# Mutating a minibinder against a Methylobacteriaceae HEAT repeat-containing protein

The target is a HEAT repeat-containing protein from Methylobacteriaceae.

Target sequence: MIRPADAFGPWAANITPSERTARLRAMQAIARLSCGPRSDTLCALLRLAETDPDTLEAAAAALARLEPLDYRRVLASYAQVHRPGLSVRSGPRRRTH

Starting binder sequence: MEEKEKRRQFKKSIIKFIKKNISPDITPEDWKEFVANLKSYLEEMGIPDEEIAEILEEIAKQR

Here is the predicted structure of the unmutated complex.
């Protein structure tokens, strides 16, 4: 299951600039692959957001304006490509013996 | 668990995923942007250049 924080991954507040750039590039790659030309606006804004954090809000709006199937594809794909298993955190497991 | 094995499984997953998700509407320009962004992402993740080249070569076969 994709958590909301993972759905807006490049927008997370507590990540390093390097991590944010990686997330932006991952989402650009996925959008180009999955949506082709329909992702032109989104990808342009994601690219600008790499150097201009004020663009992040506009990029989020562009993601939300994708056709519903494209939107779902991008989010599901992003969760698998960027951080398989990292979006789910389990606490320490206690021994049951 | 070995870091090398985790990286190998990650590479397999990415290649399988890409093969299944290529948009029928993708243009040569979209493909170029996809490859460039994927390369940059892998670099940011700290994947060695040699392994990145292997991944990109395999992906190029899908086009």
């Amino acid at each position: 299951m994709i958590r909301p924080a993972d759905a807006f991954g490049p927008w997370a507040a507590n990540i390093t600039p390097s991590e944010r750039t990686a997330r932006l590039r991952a989402m650009q790659a996925i959008a180009r692959l999955s949506c082709g030309p329909r992702s032109d606006t989104l990808c342009a804004l994601l690219r600008l957001a790499e150097t201009d954090p004020d663009t992040l809000e506009a990029a989020a709006a562009a993601l939300a304006r994708l056709e519903p199937l494209d939107y779902r594809r991008v989010l599901a794909s992003y969760a698998q490509v960027h951080r398989p298993g990292l979006s789910v955190r389990s606490g320490p497991r206690r021994r049951t013996h | 668990m070995e870091e090398k094995e985790k990286r190998r499984q990650f590479k397999k997953s990415i290649i399988k995923f890409i093969k299944k998700n290529i948009s029928p509407d993708i243009t040569p320009e979209d493909w170029k942007e996809f490859v460039a962004n994927l390369k940059s992402y892998l670099e940011e993740m700290g994947i060695p250049d040699e392994e990145i080249a292997e991944i990109l070569e395999e992906i190029a076969k899908q086009r």

Every structure and binding outcome described here is a computational prediction, not a measurement.

## S23D

The binder mutation S23D is predicted to be strongly deleterious, so the starting design remains the baseline. In that design, loop residue S23 forms a backbone-to-backbone hydrogen bond with target L33 and rests against target S34. The mutant has no reliable bound structure. One possible reason is that aspartate's charge is costly to strip of water so close to the target backbone.

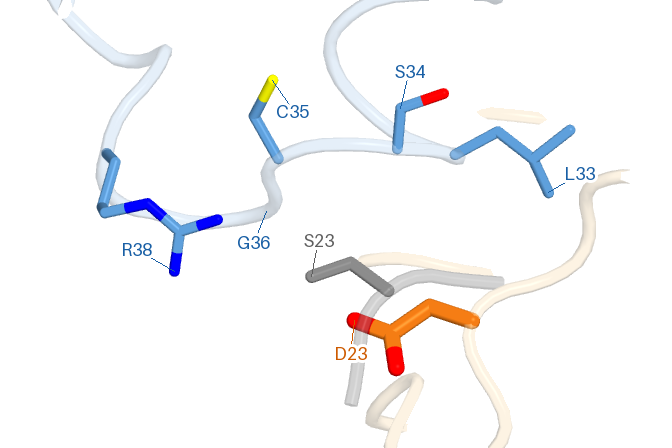
S23D is shown with the old side chain in gray, the new one in orange, and target L33, S34, C35, G36 and R38 in blue. Dashes in these pictures mark polar contacts in a single prediction; the text counts only contacts that most of the models share.

## S23T/F34N

Computed binding goes down sharply with S23T/F34N, and the mutant cannot be placed with confidence. Threonine adds a branch beside the loop's backbone hydrogen bond, while asparagine replaces a ring in binder helix 2 that covers target A29 and L33. Losing that hydrophobic cover is a plausible cause, though the two effects cannot be separated.

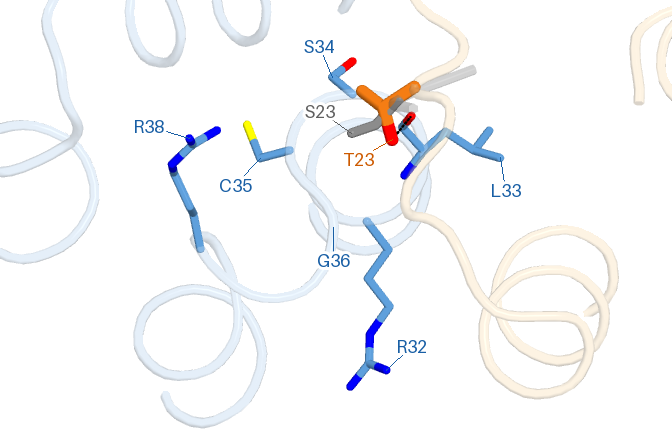
S23T appears beside target R32, L33, S34 and G36.

## D30Q/N37D

The D30Q/N37D mutant comes out far behind in the prediction, with no dependable binding mode. In helix 2 of the baseline, D30 forms a salt bridge with target R32 but lies near the like-charged target D40, and N37 touches target Q28 and A29. The pair effectively moves a negative charge along the helix, perhaps to a surface too nonpolar to accept it.

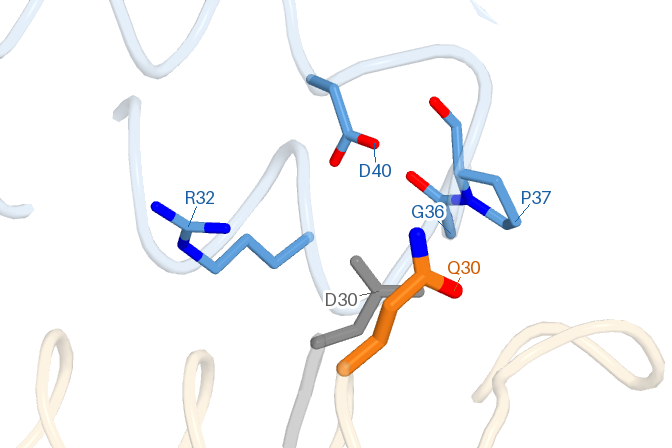
D30Q is drawn with target R32, G36, P37 and D40.

## N37R/E44R

N37R/E44R is expected to reduce affinity greatly, and no convincing complex emerges. Binder E44, in helix 2, normally hydrogen-bonds to target S18 and pairs with target R25. Arginine there would turn attraction into repulsion, while arginine at binder position 37 could crowd target Q28 and A29.

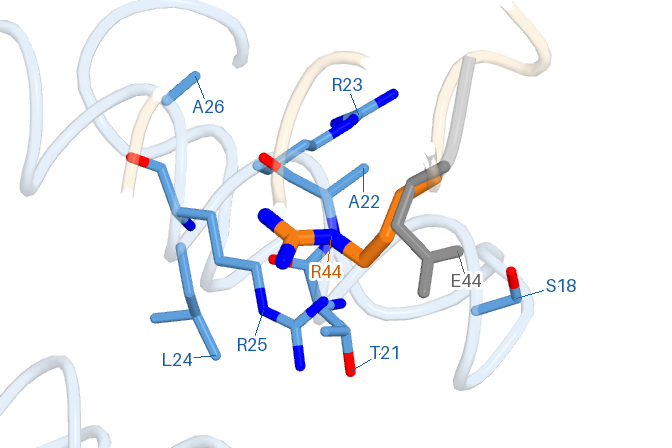
E44R is laid onto the baseline pose near target S18, T21, A22 and R25.

## D30Q/N37V

Predicted binding is much stronger with D30Q/N37V, which becomes the baseline. Binder Q30 gives up the salt bridge with target R32 but still lies against it, and a hydrogen bond to target D40 replaces the like-charge encounter. Binder V37 keeps the contacts with target Q28 and A29 and adds R25. Nearby, binder E33 takes over the salt bridge to target R32.

This mutant differs from D30Q/N37D only at position 37, so valine is clearly favored over aspartate there, probably as a compact, nonpolar partner for target A29. The separate contribution of D30Q is unknown.

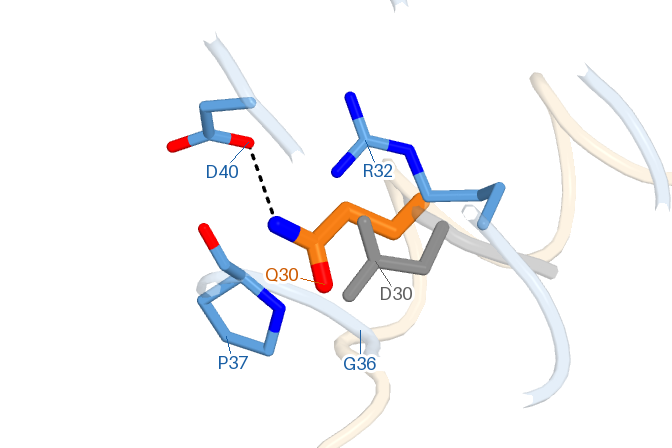
D30Q sits among target R32, G36, P37 and D40.

## E44F

With E44F, computed binding goes down. The ring still meets target S18, T21 and A22 and also reaches P92, but it cannot reproduce glutamate's hydrogen bond to target S18 or salt bridge with target R25. The added packing apparently does not repay those polar interactions, and the baseline keeps E44.

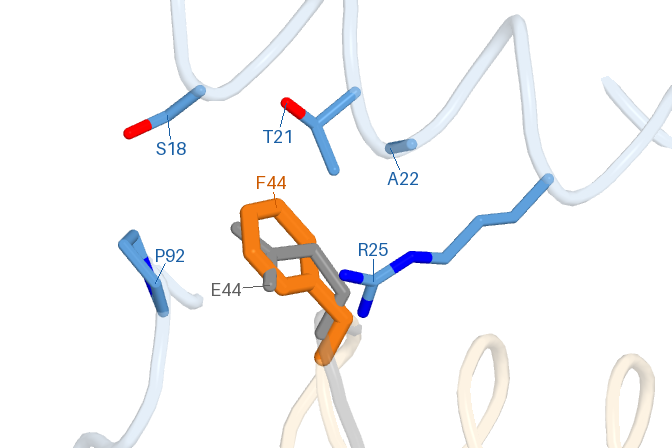
E44F is shown with target S18, T21, A22, R25 and P92.

## K6Q/M45S

K6Q/M45S is predicted to be highly deleterious. In the baseline, K6 in helix 1 only grazes target L86, while M45 in helix 2 leans on target H82. Neither replacement holds a lasting contact, and binder E44 loses its packing against target S18 and T21. Shortening methionine may loosen this end of the interface, although K6Q could share the blame.

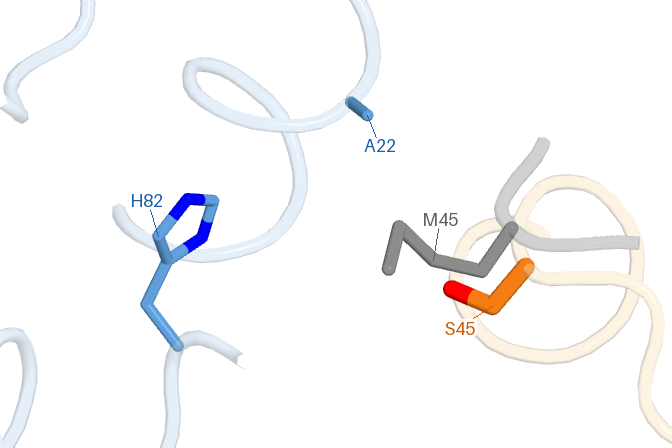
M45S appears with target A22 and H82.

## F17L/Y41F

F17L/Y41F comes out ahead in the prediction and is carried forward. In binder helix 1, L17 retains target S77 but gives up phenylalanine's contacts with target I30, L33 and V81. In helix 2, F41 stays on target A22, R25 and A26, exchanging tyrosine's packing and hydrogen bond with target H82 for contact with V81. A wholly nonpolar ring may suit this site better, but the contacts do not settle which mutation helps.

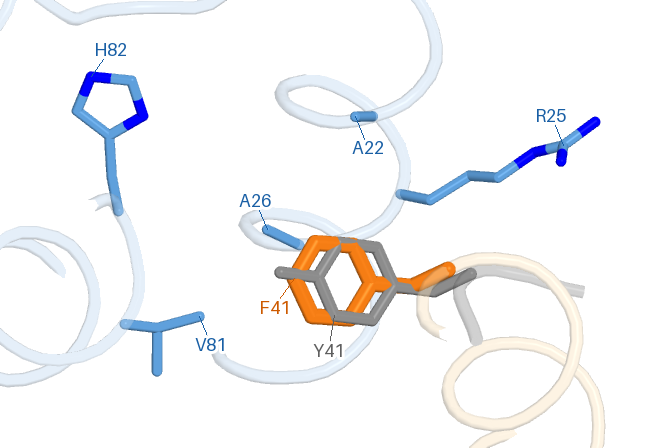
Y41F is drawn among target A22, R25, A26, V81 and H82.

## S13M

S13M is expected to enhance affinity, and it joins the baseline. Serine at this helix 1 position has no persistent partner, whereas methionine reaches target Q80, V81 and P84. Other contacts also appear: binder K6 with target S87, binder F10 with target V88, and binder M45 with target G85. The long, flexible side chain seems to fill unused space and help settle this stretch of the target against the binder.

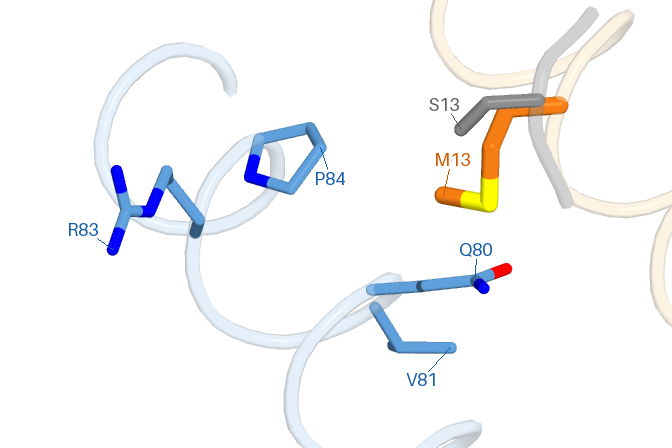
S13M lies beside target Q80, V81, R83 and P84.

## S23R

Predicted binding is weaker for S23R, which is not kept. Arginine spreads over target L33, S34, C35 and G36, but the loop loses its backbone hydrogen bond to target L33, and the new charge sits near target R38. Touching more of the target probably matters less here than preserving the loop's geometry.

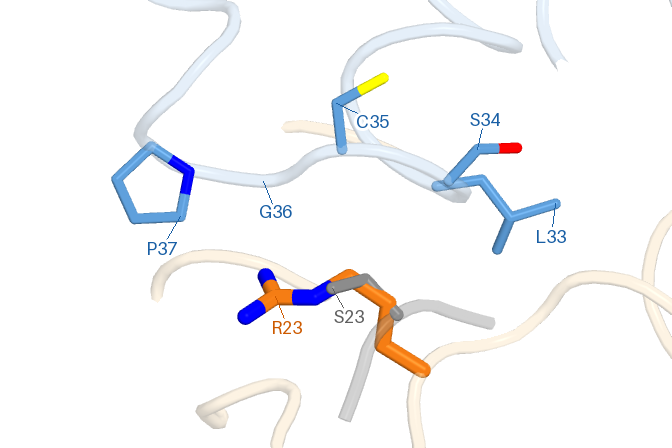
S23R is shown along target L33, S34, C35, G36 and P37.

## I22L/F41I

The I22L/F41I mutant falls far behind the baseline in the prediction. In the binder loop, leucine touches target L33 just as isoleucine does. Binder I41, however, keeps only target R25, losing the ring's contacts with A22, A26 and V81. This points to insufficient reach at position 41, without excluding a cost from I22L.

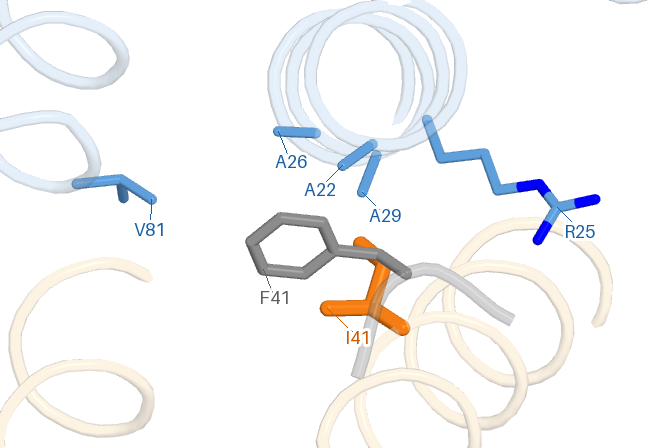
F41I appears with target A22, R25, A26, A29 and V81.

## L17Y

Computed binding drops steeply with L17Y. Locally the tyrosine looks productive, adding contacts with target I30 and L33 and a hydrogen bond to target S77. Elsewhere, though, binder F10, M13 and S23 lose touch with target G85, P84 and C35, respectively. The larger side chain may shift helix 1 and the loop, so that a local gain costs fit elsewhere.

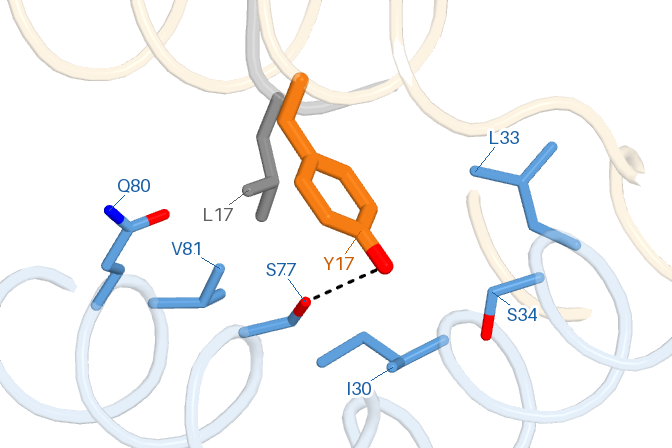
L17Y is drawn with target I30, L33, S77 and V81.

## F34V/E44N

F34V/E44N is predicted to be severely deleterious, leaving no trustworthy bound arrangement. Valine is probably too short to cover target A29, R32 and L33 as binder F34 does, and neutral asparagine cannot replace the salt bridge from binder E44 to target R25. Either loss, or both, could undermine the docking of helix 2.

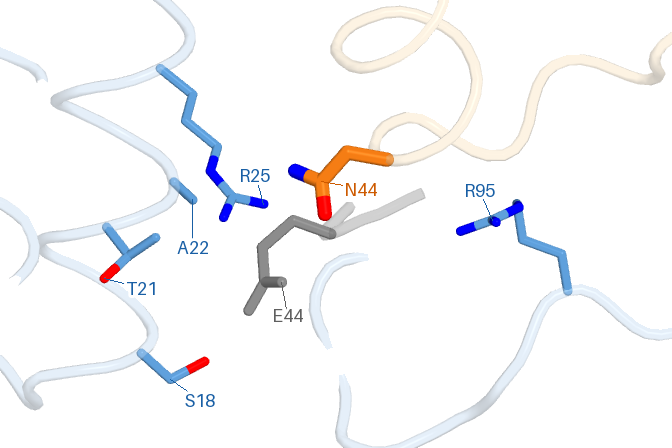
E44N is shown near target S18, T21, A22 and R25.

## K6M

K6M is predicted to be neutral, and the baseline retains lysine. Both side chains rest against target S87. Their similar length suggests that this peripheral contact can be made without a positive charge.

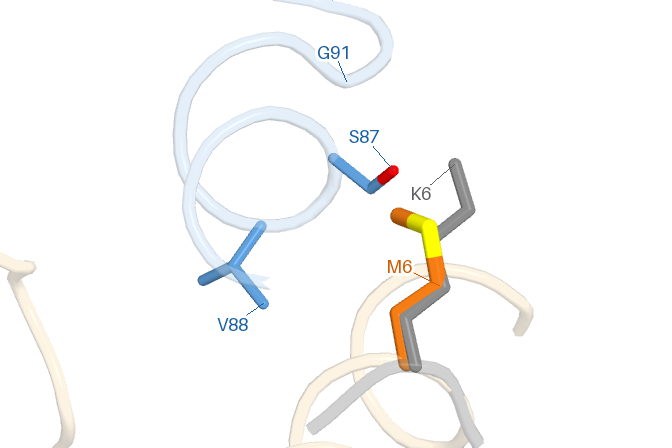
K6M appears beside target S87, V88 and G91.

## K6Q/W31V

Predicted binding is far weaker with K6Q/W31V, and the mutant's placement is uncertain. In the baseline, K6 meets target S87 and W31, in helix 2, merely brushes target L33. These modest contacts do not explain so large an effect. Tryptophan may support the binder's own fold, but K6Q has not been tested alone.

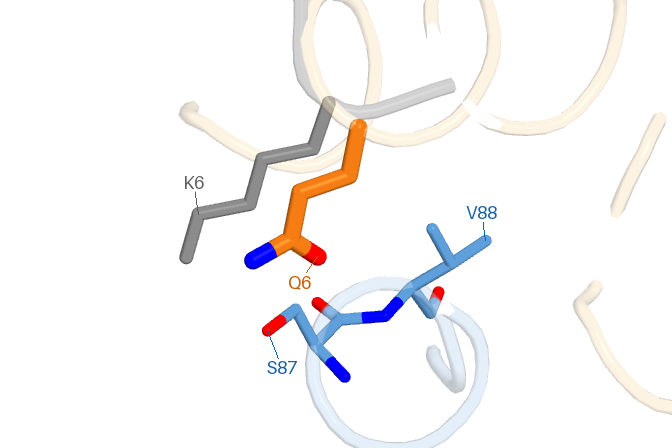
K6Q is superimposed on the baseline pose beside target S87 and V88.

## M13Y/I26K

M13Y/I26K is expected to reduce affinity substantially, and it yields no credible complex. A rigid tyrosine may not fit where binder M13 adapts to target Q80, V81 and P84. Binder I26 only skims target R32, L33 and G36, but lysine there could disturb the loop or repel the arginine.

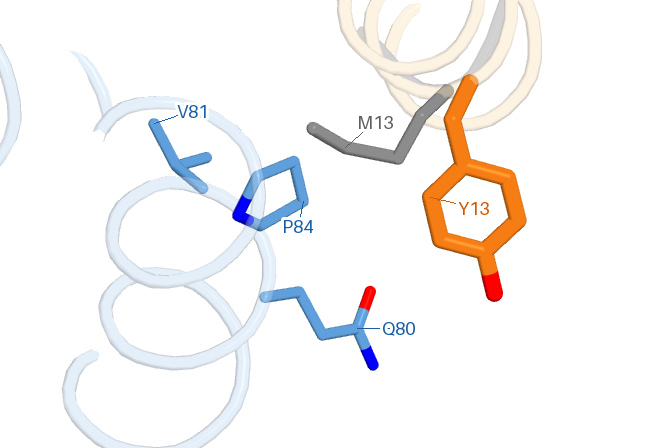
M13Y is overlaid on the baseline pose with target Q80, V81 and P84.

## F41L/G46E

F41L/G46E comes out behind in the prediction. Binder L41 holds on to target A22, R25 and A26 but no longer reaches V81, again suggesting that the ring's span is useful. Binder position 46, in a loop, makes no stable target contact either way, though replacing glycine could restrict the backbone.

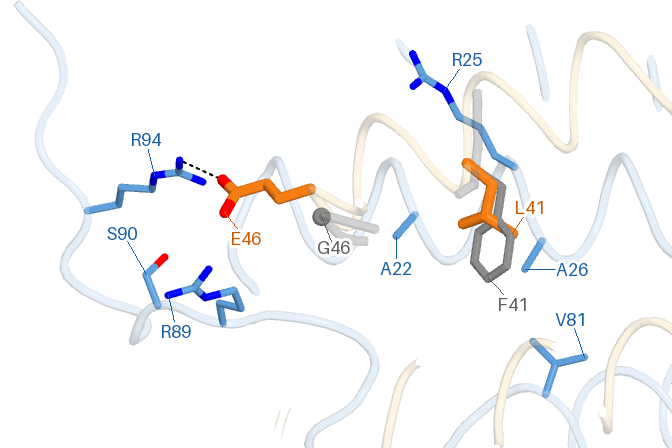
F41L and G46E are shown with target A22, R25, A26, V81 and R89.

## V37M

Computed binding goes down markedly with V37M. Methionine keeps target Q28 and A29 but trades R25 for R32. Farther away, binder K6 loses target S87 and binder F10 loses target P84 and G85. New interactions, including a hydrogen bond from binder Q30 to target D40, do not compensate. The helices probably approach too closely here to suit a long side chain.

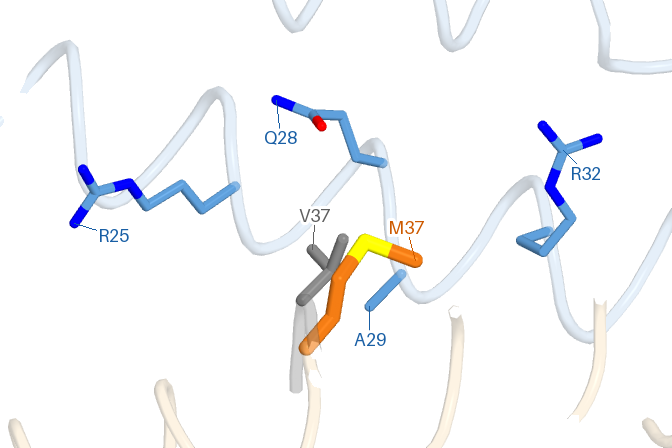
V37M is drawn against target R25, Q28, A29 and R32.

## I18V/I47V

Predicted binding is essentially unchanged with I18V/I47V, so the baseline stands. V18, in binder helix 1, still touches target L33, while V47, in a binder loop, loses only a glancing contact with target V88. Trimming these side chains together appears to be tolerated.

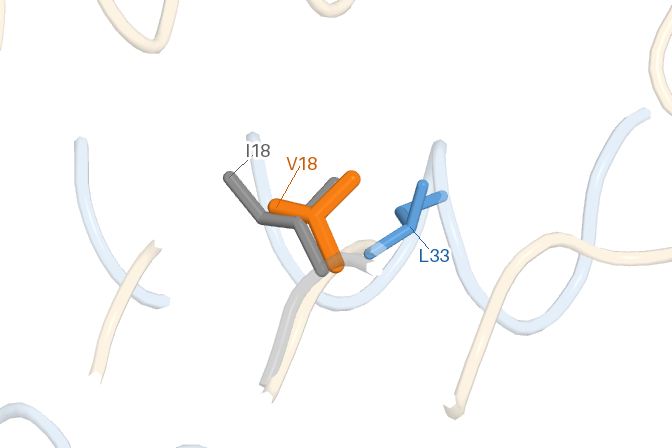
I18V appears next to target L33.

## The resulting design: S13M/F17L/D30Q/N37V/Y41F

The best design overall carries S13M/F17L/D30Q/N37V/Y41F. Its predicted binding is much stronger than that of the starting binder, and its interface is modelled with confidence.

Final binder sequence: MEEKEKRRQFKKMIIKLIKKNISPDITPEQWKEFVAVLKSFLEEMGIPDEEIAEILEEIAKQR

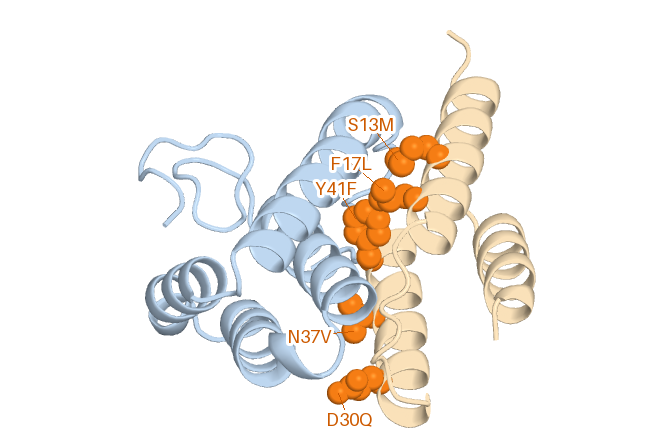
The whole complex shows the target in pale blue and the binder in pale orange, with the mutated side chains as orange spheres.

## What this target wants from a binder

Along binder helix 2, the predictions favor closely fitted nonpolar side chains: F34 over target A29 and L33, a compact valine at 37, and F41 spanning target A22 and A26 across to V81. Polar residues flank them, with binder E44 and E33 pairing with target R25 and R32, respectively, and an uncharged Q30 near target D40.

On binder helix 1, they favor a flexible hydrophobic side chain at 13, which joins F10 in covering the region around target V81 and P84, and leucine over tyrosine at 17. In the loop, a small serine at 23 preserves the backbone hydrogen bond to target L33. Binder positions 6, 18 and 47 tolerate some similarly shaped replacements.

The predictions argue against a charged residue at binder position 23, aspartate or a long side chain at 37, and loss of the acid at 44. Replacing the rings at 31, 34 or 41 with nonaromatic side chains also looks unfavorable, although that evidence comes only from double mutants.